The target is a DUF6968 domain-containing protein from Nocardia.

Target sequence: MTEPLIDFKRDVGPFGDPVATRELTSEVHGGPVIVAVGKPRPHPSLERTWFCPWRIEGIEDQPISGSPGVGIDGWQALDAAMEIAGAALQGSGHPVNFHGGPPGIRGMSSD

Starting nanobody, numbered sequentially along the chain: EVQLVESGGGLVQAGGSLRLSCVASGITLSDRLIAWYRQPPGNERDWVATIFYDEIEYADSVKGRFTVSRDNAKNTLYLQMNSLEPEDTATYYCWDYNRYIWGQGTLVTVSS

Computed backbone of the complex, before any changes:
């Protein structure tokens, strides 16, 4: 099996402290589901390549994470991370609300 | 709505060439990571190539034979496949890294 030269999962450091979070309510268990993005950071070896980690807590016993946001700069990497986290939340199939309304997370439904 | 639509597949003799297209809507291909994957019959999907701005990577099995290019005005990604071999037979997909979305795929069959 051949994989890309760039393995963002392997090259991404720890999540660190979140830069921003959104606390949602699970419609399954009634408790919190927390979507977070971390600090955008430059890739350790690739020029003009930035990444931004994300995670979702409260759906499984361990936080859900995956491939980071990637961009030409930190702004774009952060924007991508928010989009990816939203897609991951939607793909999980776990129903959530934000104060009784839509989650308001980029990359989910009808976008 | 994000959609990716692959086309250009077909039946081709070994040693021949094909060009695949991936037309995107709902996203701009030039500002995100997009990849080509392929799924041989009865096997897992294999990575073929990735493009991110001007950076293009290829799987070792296709280097020198396949070329990725992009037409930003048409929001279209291309995969030029030369010197095709029977092991290149697969359904080819383009893939958006951010949305984790695939197109429907386009079948390439290379006969010996």
């Amino acid at each position: 099996m051949t994989e890309p030269l760039i393995d963002f999962k392997r090259d991404v450091g720890p999540f660190g402290d979140p830069v921003a979070t959104r606390e949602l309510t699970s419609e399954v268990h009634g408790g919190p589901v927390i979507v977070a993005v971390g600090k955008p950071r430059p890739h350790p070896s690739l020029e003009r390549t930035w990444f931004c980690p994300w995670r979702i807590e409260g759906i499984e016993d361990q936080p859900i994470s995956g491939s980071p946001g990637v961009g030409i700069d930190g702004w774009q990497a952060l924007d991508a991370a928010m989009e990816i986290a939203g897609a991951a939340l939607q793909g999980s199939g776990h129903p959530v609300n934000f104060h009784g309304g839509p989650p308001g997370i980029r990359g989910m439904s009808s976008d | 709505e994000v959609q990716l639509v692959e086309s250009g597949g077909g039946l081709v003799q070994a040693g021949g060439s094909l060009r695949l297209s991936c037309v995107a809507s709902g996203i701009t291909l030039s500002d995100r990571l997009i990849a080509w994957y392929r799924q041989p019959p009865g096997n897992e999907r294999d990575w073929v190539a990735t493009i991110f701005y001007d950076e293009i990577e290829y799987a070792d099995s296709v280097k020198g034979r396949f070329t990725v290019s992009r037409d930003n005005a048409k929001n279209t990604l291309y995969l030029q496949m030369n010197s095709l071999e029977p092991e290149d037979t697969a359904t080819y997909y383009c893939w958006d890294y951010n949305r984790y979305i695939w197109g429907q795929g386009t079948l390439v069959t290379v006969s010996s």

All structures and binding outcomes described here are computed predictions, with no experimental measurement behind them.

The first design carries Tyr97→Arg in the binder's CDR3. In terms of predicted binding, it improves on the starting nanobody and becomes the reference. Tyr97 lies against target Phe8, Ser67, Pro68, Val70 and Ile84, and hydrogen-bonds to the Pro68 backbone. Arginine keeps that bond and the Val70 contact but gives up the rest. Elsewhere, binder Glu57 gains contact with target Pro4, and binder Asp96 comes close to the like-charged target Glu83. These contacts do not readily explain the gain, although a positive charge may suit this acidic target.

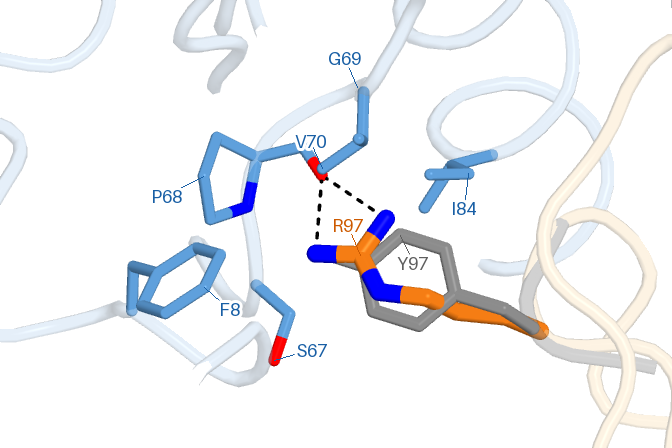
Tyr97→Arg near target Phe8, Pro68, Val70 and Ile84, with the old side chain in gray, the new one in orange and target residues in blue. The close-ups each come from a single predicted structure, whose polar contacts are dashed; the text follows the consensus of the predictions, so the two can differ.

The next design combines Tyr53→Val in CDR2 with Arg97→Pro. The pair is expected to weaken the complex greatly, and no reliable binding mode emerges. In the reference, binder Tyr53 rests on target Ile72, while Arg97 contacts target Val70 and the Pro68 backbone. Valine has much less reach than tyrosine, and proline both lacks a hydrogen-bond donor and constrains the loop. Either mutation could be responsible.

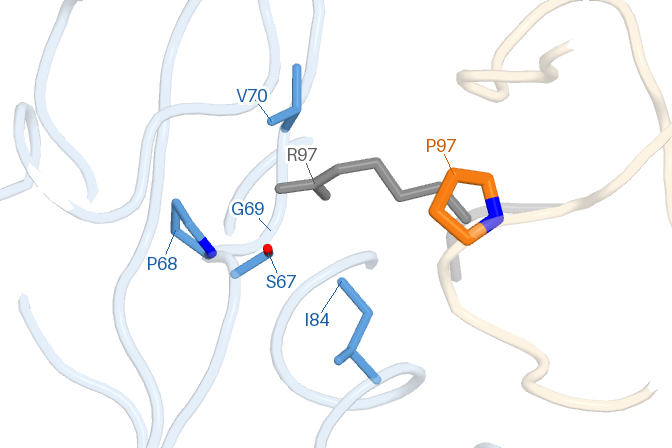
Arg97→Pro, laid onto the reference pose, with target Ser67, Pro68, Val70 and Ile84.

With Phe52→Ile in CDR2, the binder is predicted to bind much less strongly than the reference, and its position on the target becomes uncertain. Phe52 covers target Ile6 and the strand residues Val70 and Gly71. Isoleucine is also hydrophobic, so nonpolar character alone appears insufficient. A flat ring probably fits over the backbone at a glycine better than a shorter, branched side chain does.

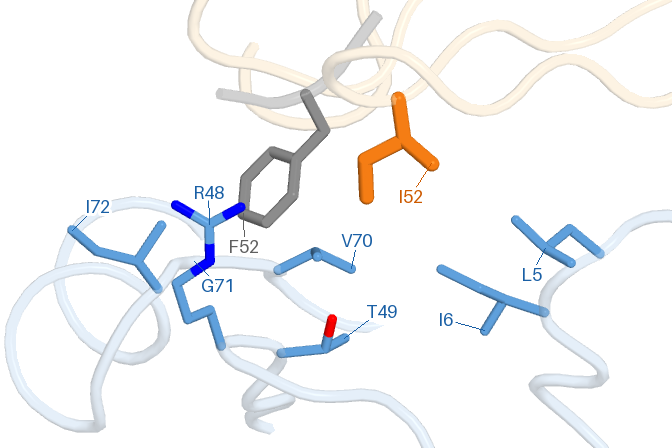
Phe52→Ile beside target Ile6, Val70, Gly71 and Ile72.

For Glu55→Asn, also in CDR2, predicted binding is a step forward, and the mutation joins Arg97 in the reference. Glu55 has no persistent contact with the target, and asparagine only grazes target Ile6. So marginal a contact hardly accounts for the result. Removing a negative charge near an acidic partner may help, as may a change in the loop's preferred shape.

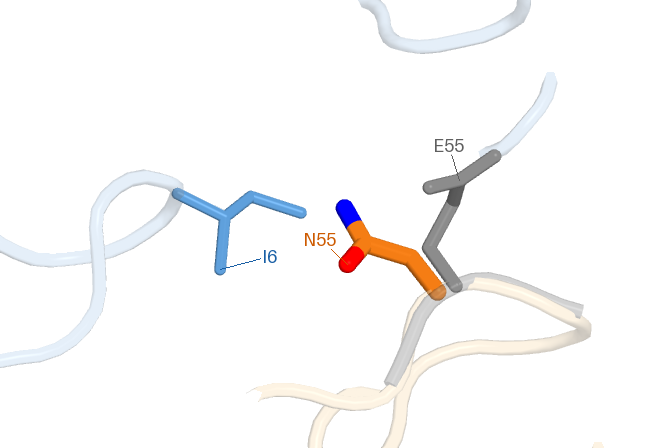
Glu55→Asn with target Ile6.

The following design pairs Glu57→Ser in CDR2 with Arg99→Phe in CDR3. It is expected to form a far weaker complex than the reference and cannot be placed with confidence. Binder Glu57 lies along target Pro4 and Leu5 and hydrogen-bonds to the backbone of Leu5 and Ile6. Binder Arg99 contacts target Glu83 and Gly107 and forms a salt bridge with Glu83. Serine may be too short to reach the backbone, and phenylalanine cannot pair with a carboxylate, but this design does not separate the two effects.

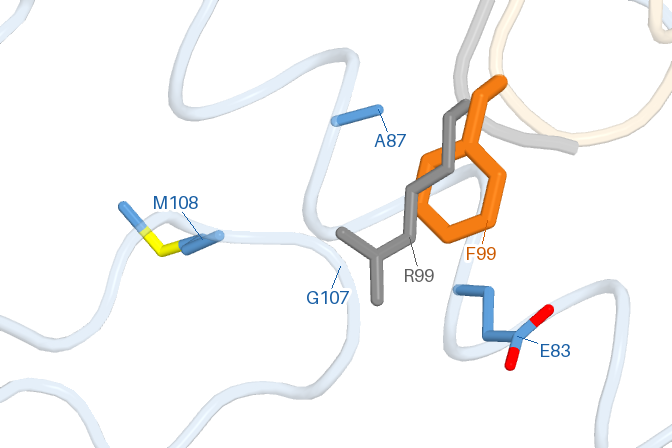
Arg99→Phe near target Glu83, Ala87 and Gly107.

If the reference is given Arg32→Asn in CDR1, it is predicted to bind much less strongly, with no dependable pose. Arg32 forms its own salt bridge with Glu83 on the target helix, while sitting close to the like-charged target Arg106. The shorter, neutral asparagine would relieve that repulsion but cannot make the bridge. The result suggests that pairing with Glu83 is worth more than the nearby positive charge costs.

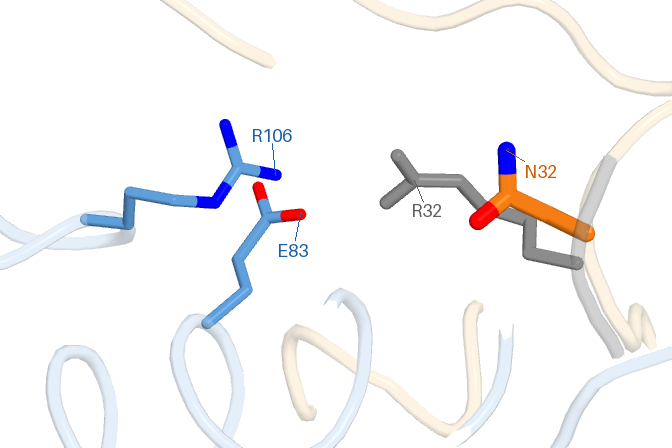
Arg32→Asn with target Glu83 and Arg106.

In terms of modelled binding, Asn98→Glu in CDR3 is a large step backward from the reference, and no convincing complex is obtained. Asn98 hydrogen-bonds to target Glu83 and nestles against Glu83 and Ile84. Its amide can donate a hydrogen bond to a carboxylate, which a charged glutamate cannot do. The mutation probably replaces an attraction with a repulsion, in a spot where binder Asp96 already places a negative charge.

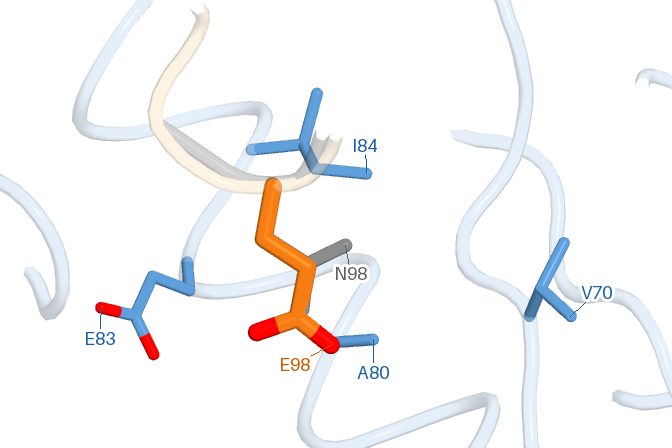
Asn98→Glu among target Val70, Ala80, Glu83 and Ile84.

Tyr53→Lys is expected to weaken the complex sharply relative to the reference, leaving the binding mode unresolved. Here the reference's Tyr53 lies against target Ile72 and Gln76 and hydrogen-bonds to Gln76. Lysine is long and can donate hydrogen bonds, but it lacks a broad, rigid face. The site seems to call for the shape of tyrosine, and added positive charge is evidently not helpful everywhere on this target.

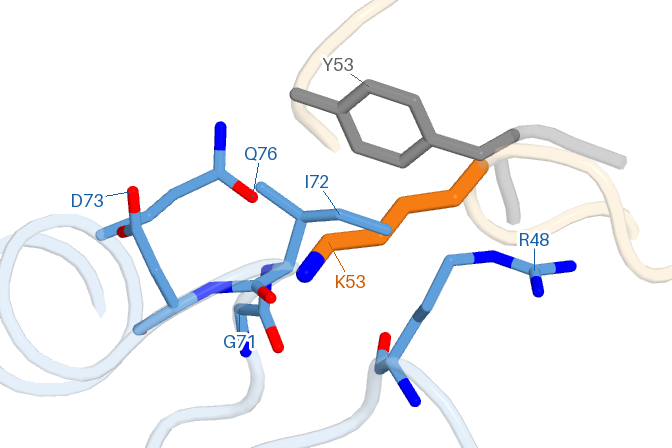
Tyr53→Lys, laid onto the reference pose, with target Ile72, Asp73 and Gln76.

With Leu33→His in CDR1, the binder is predicted to hold the target far less well than the reference does, and it has no well-defined placement. Leu33 sits against Ile6 and Asp7 in the target's N-terminal loop. Although histidine might in principle interact with the aspartate, its polar, planar ring is probably a poor substitute for leucine against the hydrophobic Ile6.

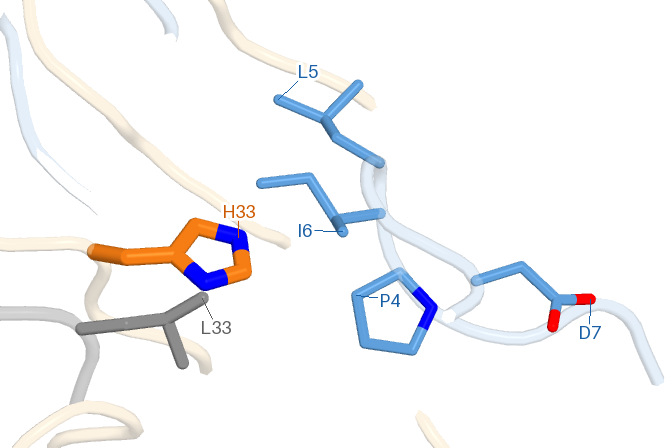
Leu33→His beside target Pro4, Leu5, Ile6 and Asp7.

The next design contains Tyr53→Phe and Arg99→Val. Its predicted binding falls far below that of the reference, and no trustworthy pose is found. Phenylalanine retains the ring that meets target Ile72 and Gln76, but lacks the hydroxyl for hydrogen bonding to Gln76. Valine removes the charge that pairs with target Glu83 and much of the reach toward Gly107. Because both change together, the value of the tyrosine hydroxyl cannot be read from this design.

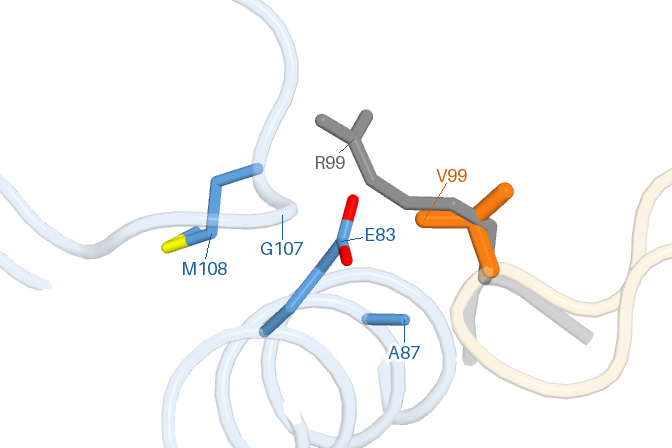
Arg99→Val, from the double mutant, near target Glu83, Ala87 and Gly107.

Arg97→Tyr, which restores the starting residue, is expected to weaken the complex relative to the reference. In the reference model, Arg97 now also contacts target Asp7 and forms a salt bridge with it. Tyrosine keeps the Val70 contact and the bond to the Pro68 backbone and adds target Ser67 and Ile84, but loses Asp7. Binder Asn98 also stops packing against target Glu83, while the like-charge approaches of binder Arg32 to target Arg106 and binder Asp96 to target Glu83 disappear. The Asp7 bridge offers a plausible reason why arginine comes out ahead in both directions of this exchange.

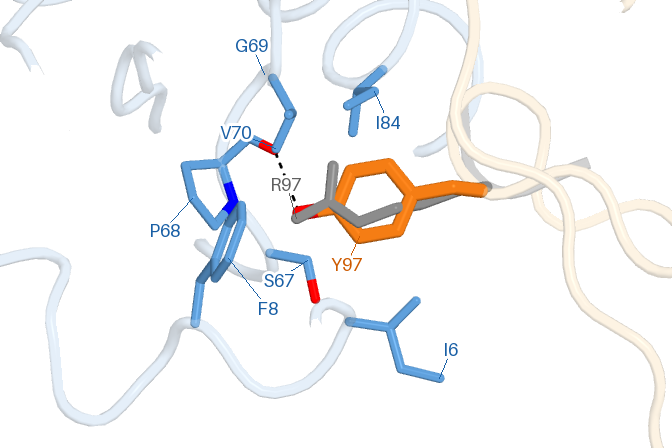
Arg97→Tyr with target Ser67, Pro68, Val70 and Ile84.

If the binder receives Leu29→Ile in CDR1 together with Tyr100→Gln in CDR3, it is predicted to bind more strongly. Both mutations enter the reference, alongside Asn55 and Arg97. Neither position has a lasting contact with the target before or after, and the only addition is binder Asn98 settling against target Ala80. The effect may be indirect, through the shape of the loops, and it cannot be assigned to either mutation alone.

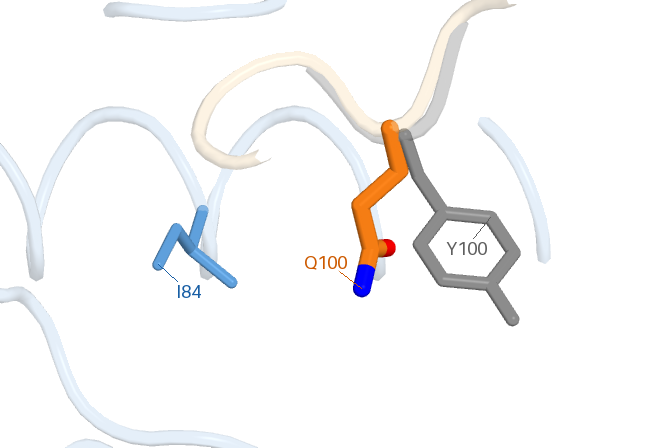
Tyr100→Gln with target Ile84.

The following design returns two positions to their starting residues, through Asn55→Glu and Arg97→Tyr. For predicted binding, this is a large step back from the reference. Binder residue 55 trades a glancing contact with target Ile6 for one with target Arg48, and binder Asp54 gains a salt bridge to Arg48. Tyr97 spreads over target Ser67, Pro68, Val70 and Ile84 and keeps the backbone bond, but the Asp7 bridge is gone. Binder Glu57 loses its contact with target Pro4 and its bond to the Ile6 backbone, and binder Asn98 leaves target Ala80. The new bridge apparently does not offset these losses, in keeping with the earlier single mutations at both positions.

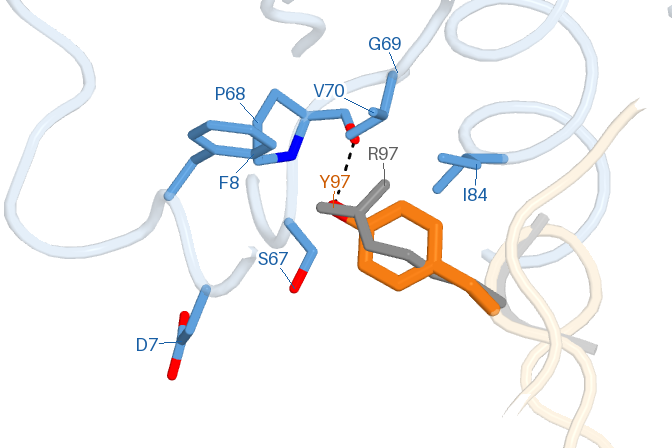
Arg97→Tyr, from the double mutant, with target Asp7, Pro68, Val70 and Ile84.

Phe52→Gly combined with Asn55→Tyr is expected to leave the complex much weaker than the reference, without a credible binding mode. The reference's Phe52 spans target Ile6, Val70, Gly71 and Ile72, whereas Asn55 merely brushes Ile6. Glycine removes the ring entirely and makes CDR2 more flexible, while tyrosine adds bulk at the periphery. Loss of the ring would fit the result for Phe52→Ile, although a contribution from Tyr55 cannot be excluded.

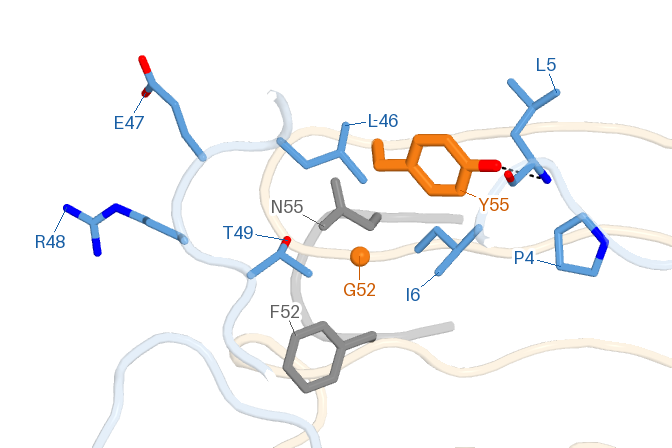
Phe52→Gly and Asn55→Tyr near target Leu5, Ile6, Arg48 and Thr49.

With Arg99→Asn alone, the binder is predicted to bind much less strongly than the reference. Asparagine still contacts target Glu83 and hydrogen-bonds to it, but the salt bridge and the contact with target Gly107 are lost. A neutral hydrogen bond seems to be an inadequate replacement for the charge and length of arginine.

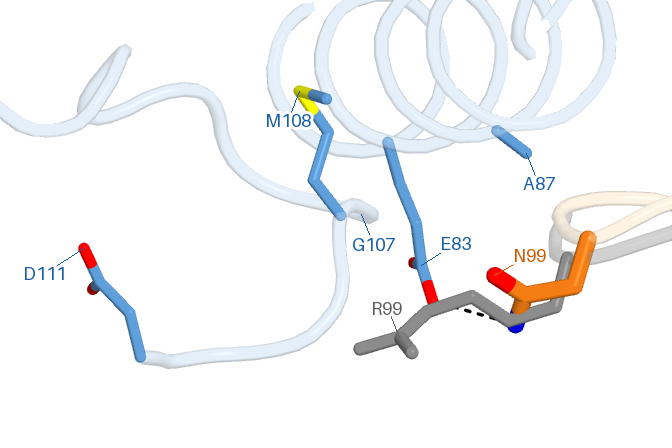
Arg99→Asn near target Glu83, Ala87 and Gly107.

In terms of predicted binding, Arg99→Val on its own is a major step backward from the reference. Valine touches target Glu83 but neither pairs with its charge nor reaches Gly107. More distant interactions also lapse: the backbone hydrogen bond from binder Asp31 to target Gln76, the contact of binder Phe52 with target Ile6, and the bond from binder Glu57 to the Ile6 backbone. Arg99 may therefore help to position the whole nanobody. This mutation could by itself account for the earlier result with Tyr53→Phe and Arg99→Val, so the role of the tyrosine hydroxyl stays open.

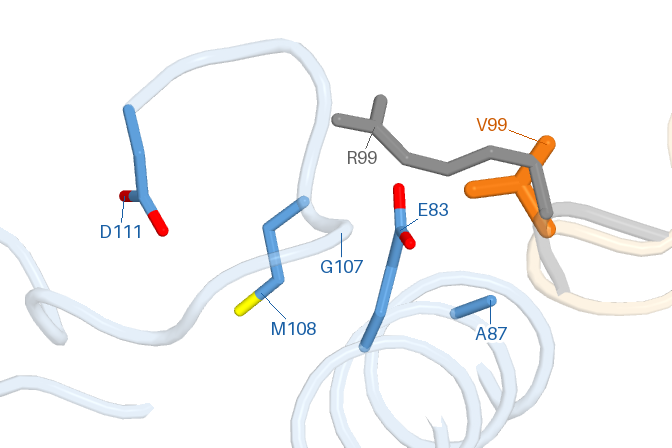
Arg99→Val, as a single mutation, near target Glu83, Ala87 and Gly107.

The best design overall carries Leu29→Ile, Glu55→Asn, Tyr97→Arg and Tyr100→Gln. It is predicted to bind far better than the starting nanobody, with moderate confidence in the modelled interface.

Final sequence: EVQLVESGGGLVQAGGSLRLSCVASGITISDRLIAWYRQPPGNERDWVATIFYDNIEYADSVKGRFTVSRDNAKNTLYLQMNSLEPEDTATYYCWDRNRQIWGQGTLVTVSS

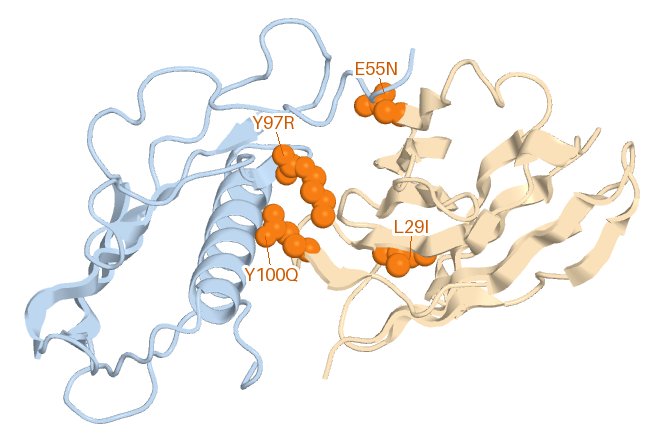
The final complex, with the target in pale blue, the binder in pale orange and the side chains that differ from the start as orange spheres.

The predictions favor a binder that surrounds target Glu83 with arginines at positions 32 and 99 and a neutral hydrogen-bond donor, asparagine, at 98. They prefer arginine to tyrosine at 97, where it can reach target Asp7, Val70 and the Pro68 backbone. They also favor Phe52 over the target's Ile6 and Val70 to Ile72, Tyr53 against target Ile72 and Gln76, and the nonpolar Leu33 against target Ile6. Binder Glu57 and the framework residues Trp47 and Asp60 engage the target's N-terminal segment, and the backbone of binder Asp31 bonds to target Gln76, though none of these is tested alone. At the margins, the models prefer asparagine to glutamate at 55, and Ile29 and Gln100 as a pair. They disfavor neutral replacements for the arginines at Glu83, an acid at 98, histidine at 33, and the loss of the aromatic ring at 52 or 53.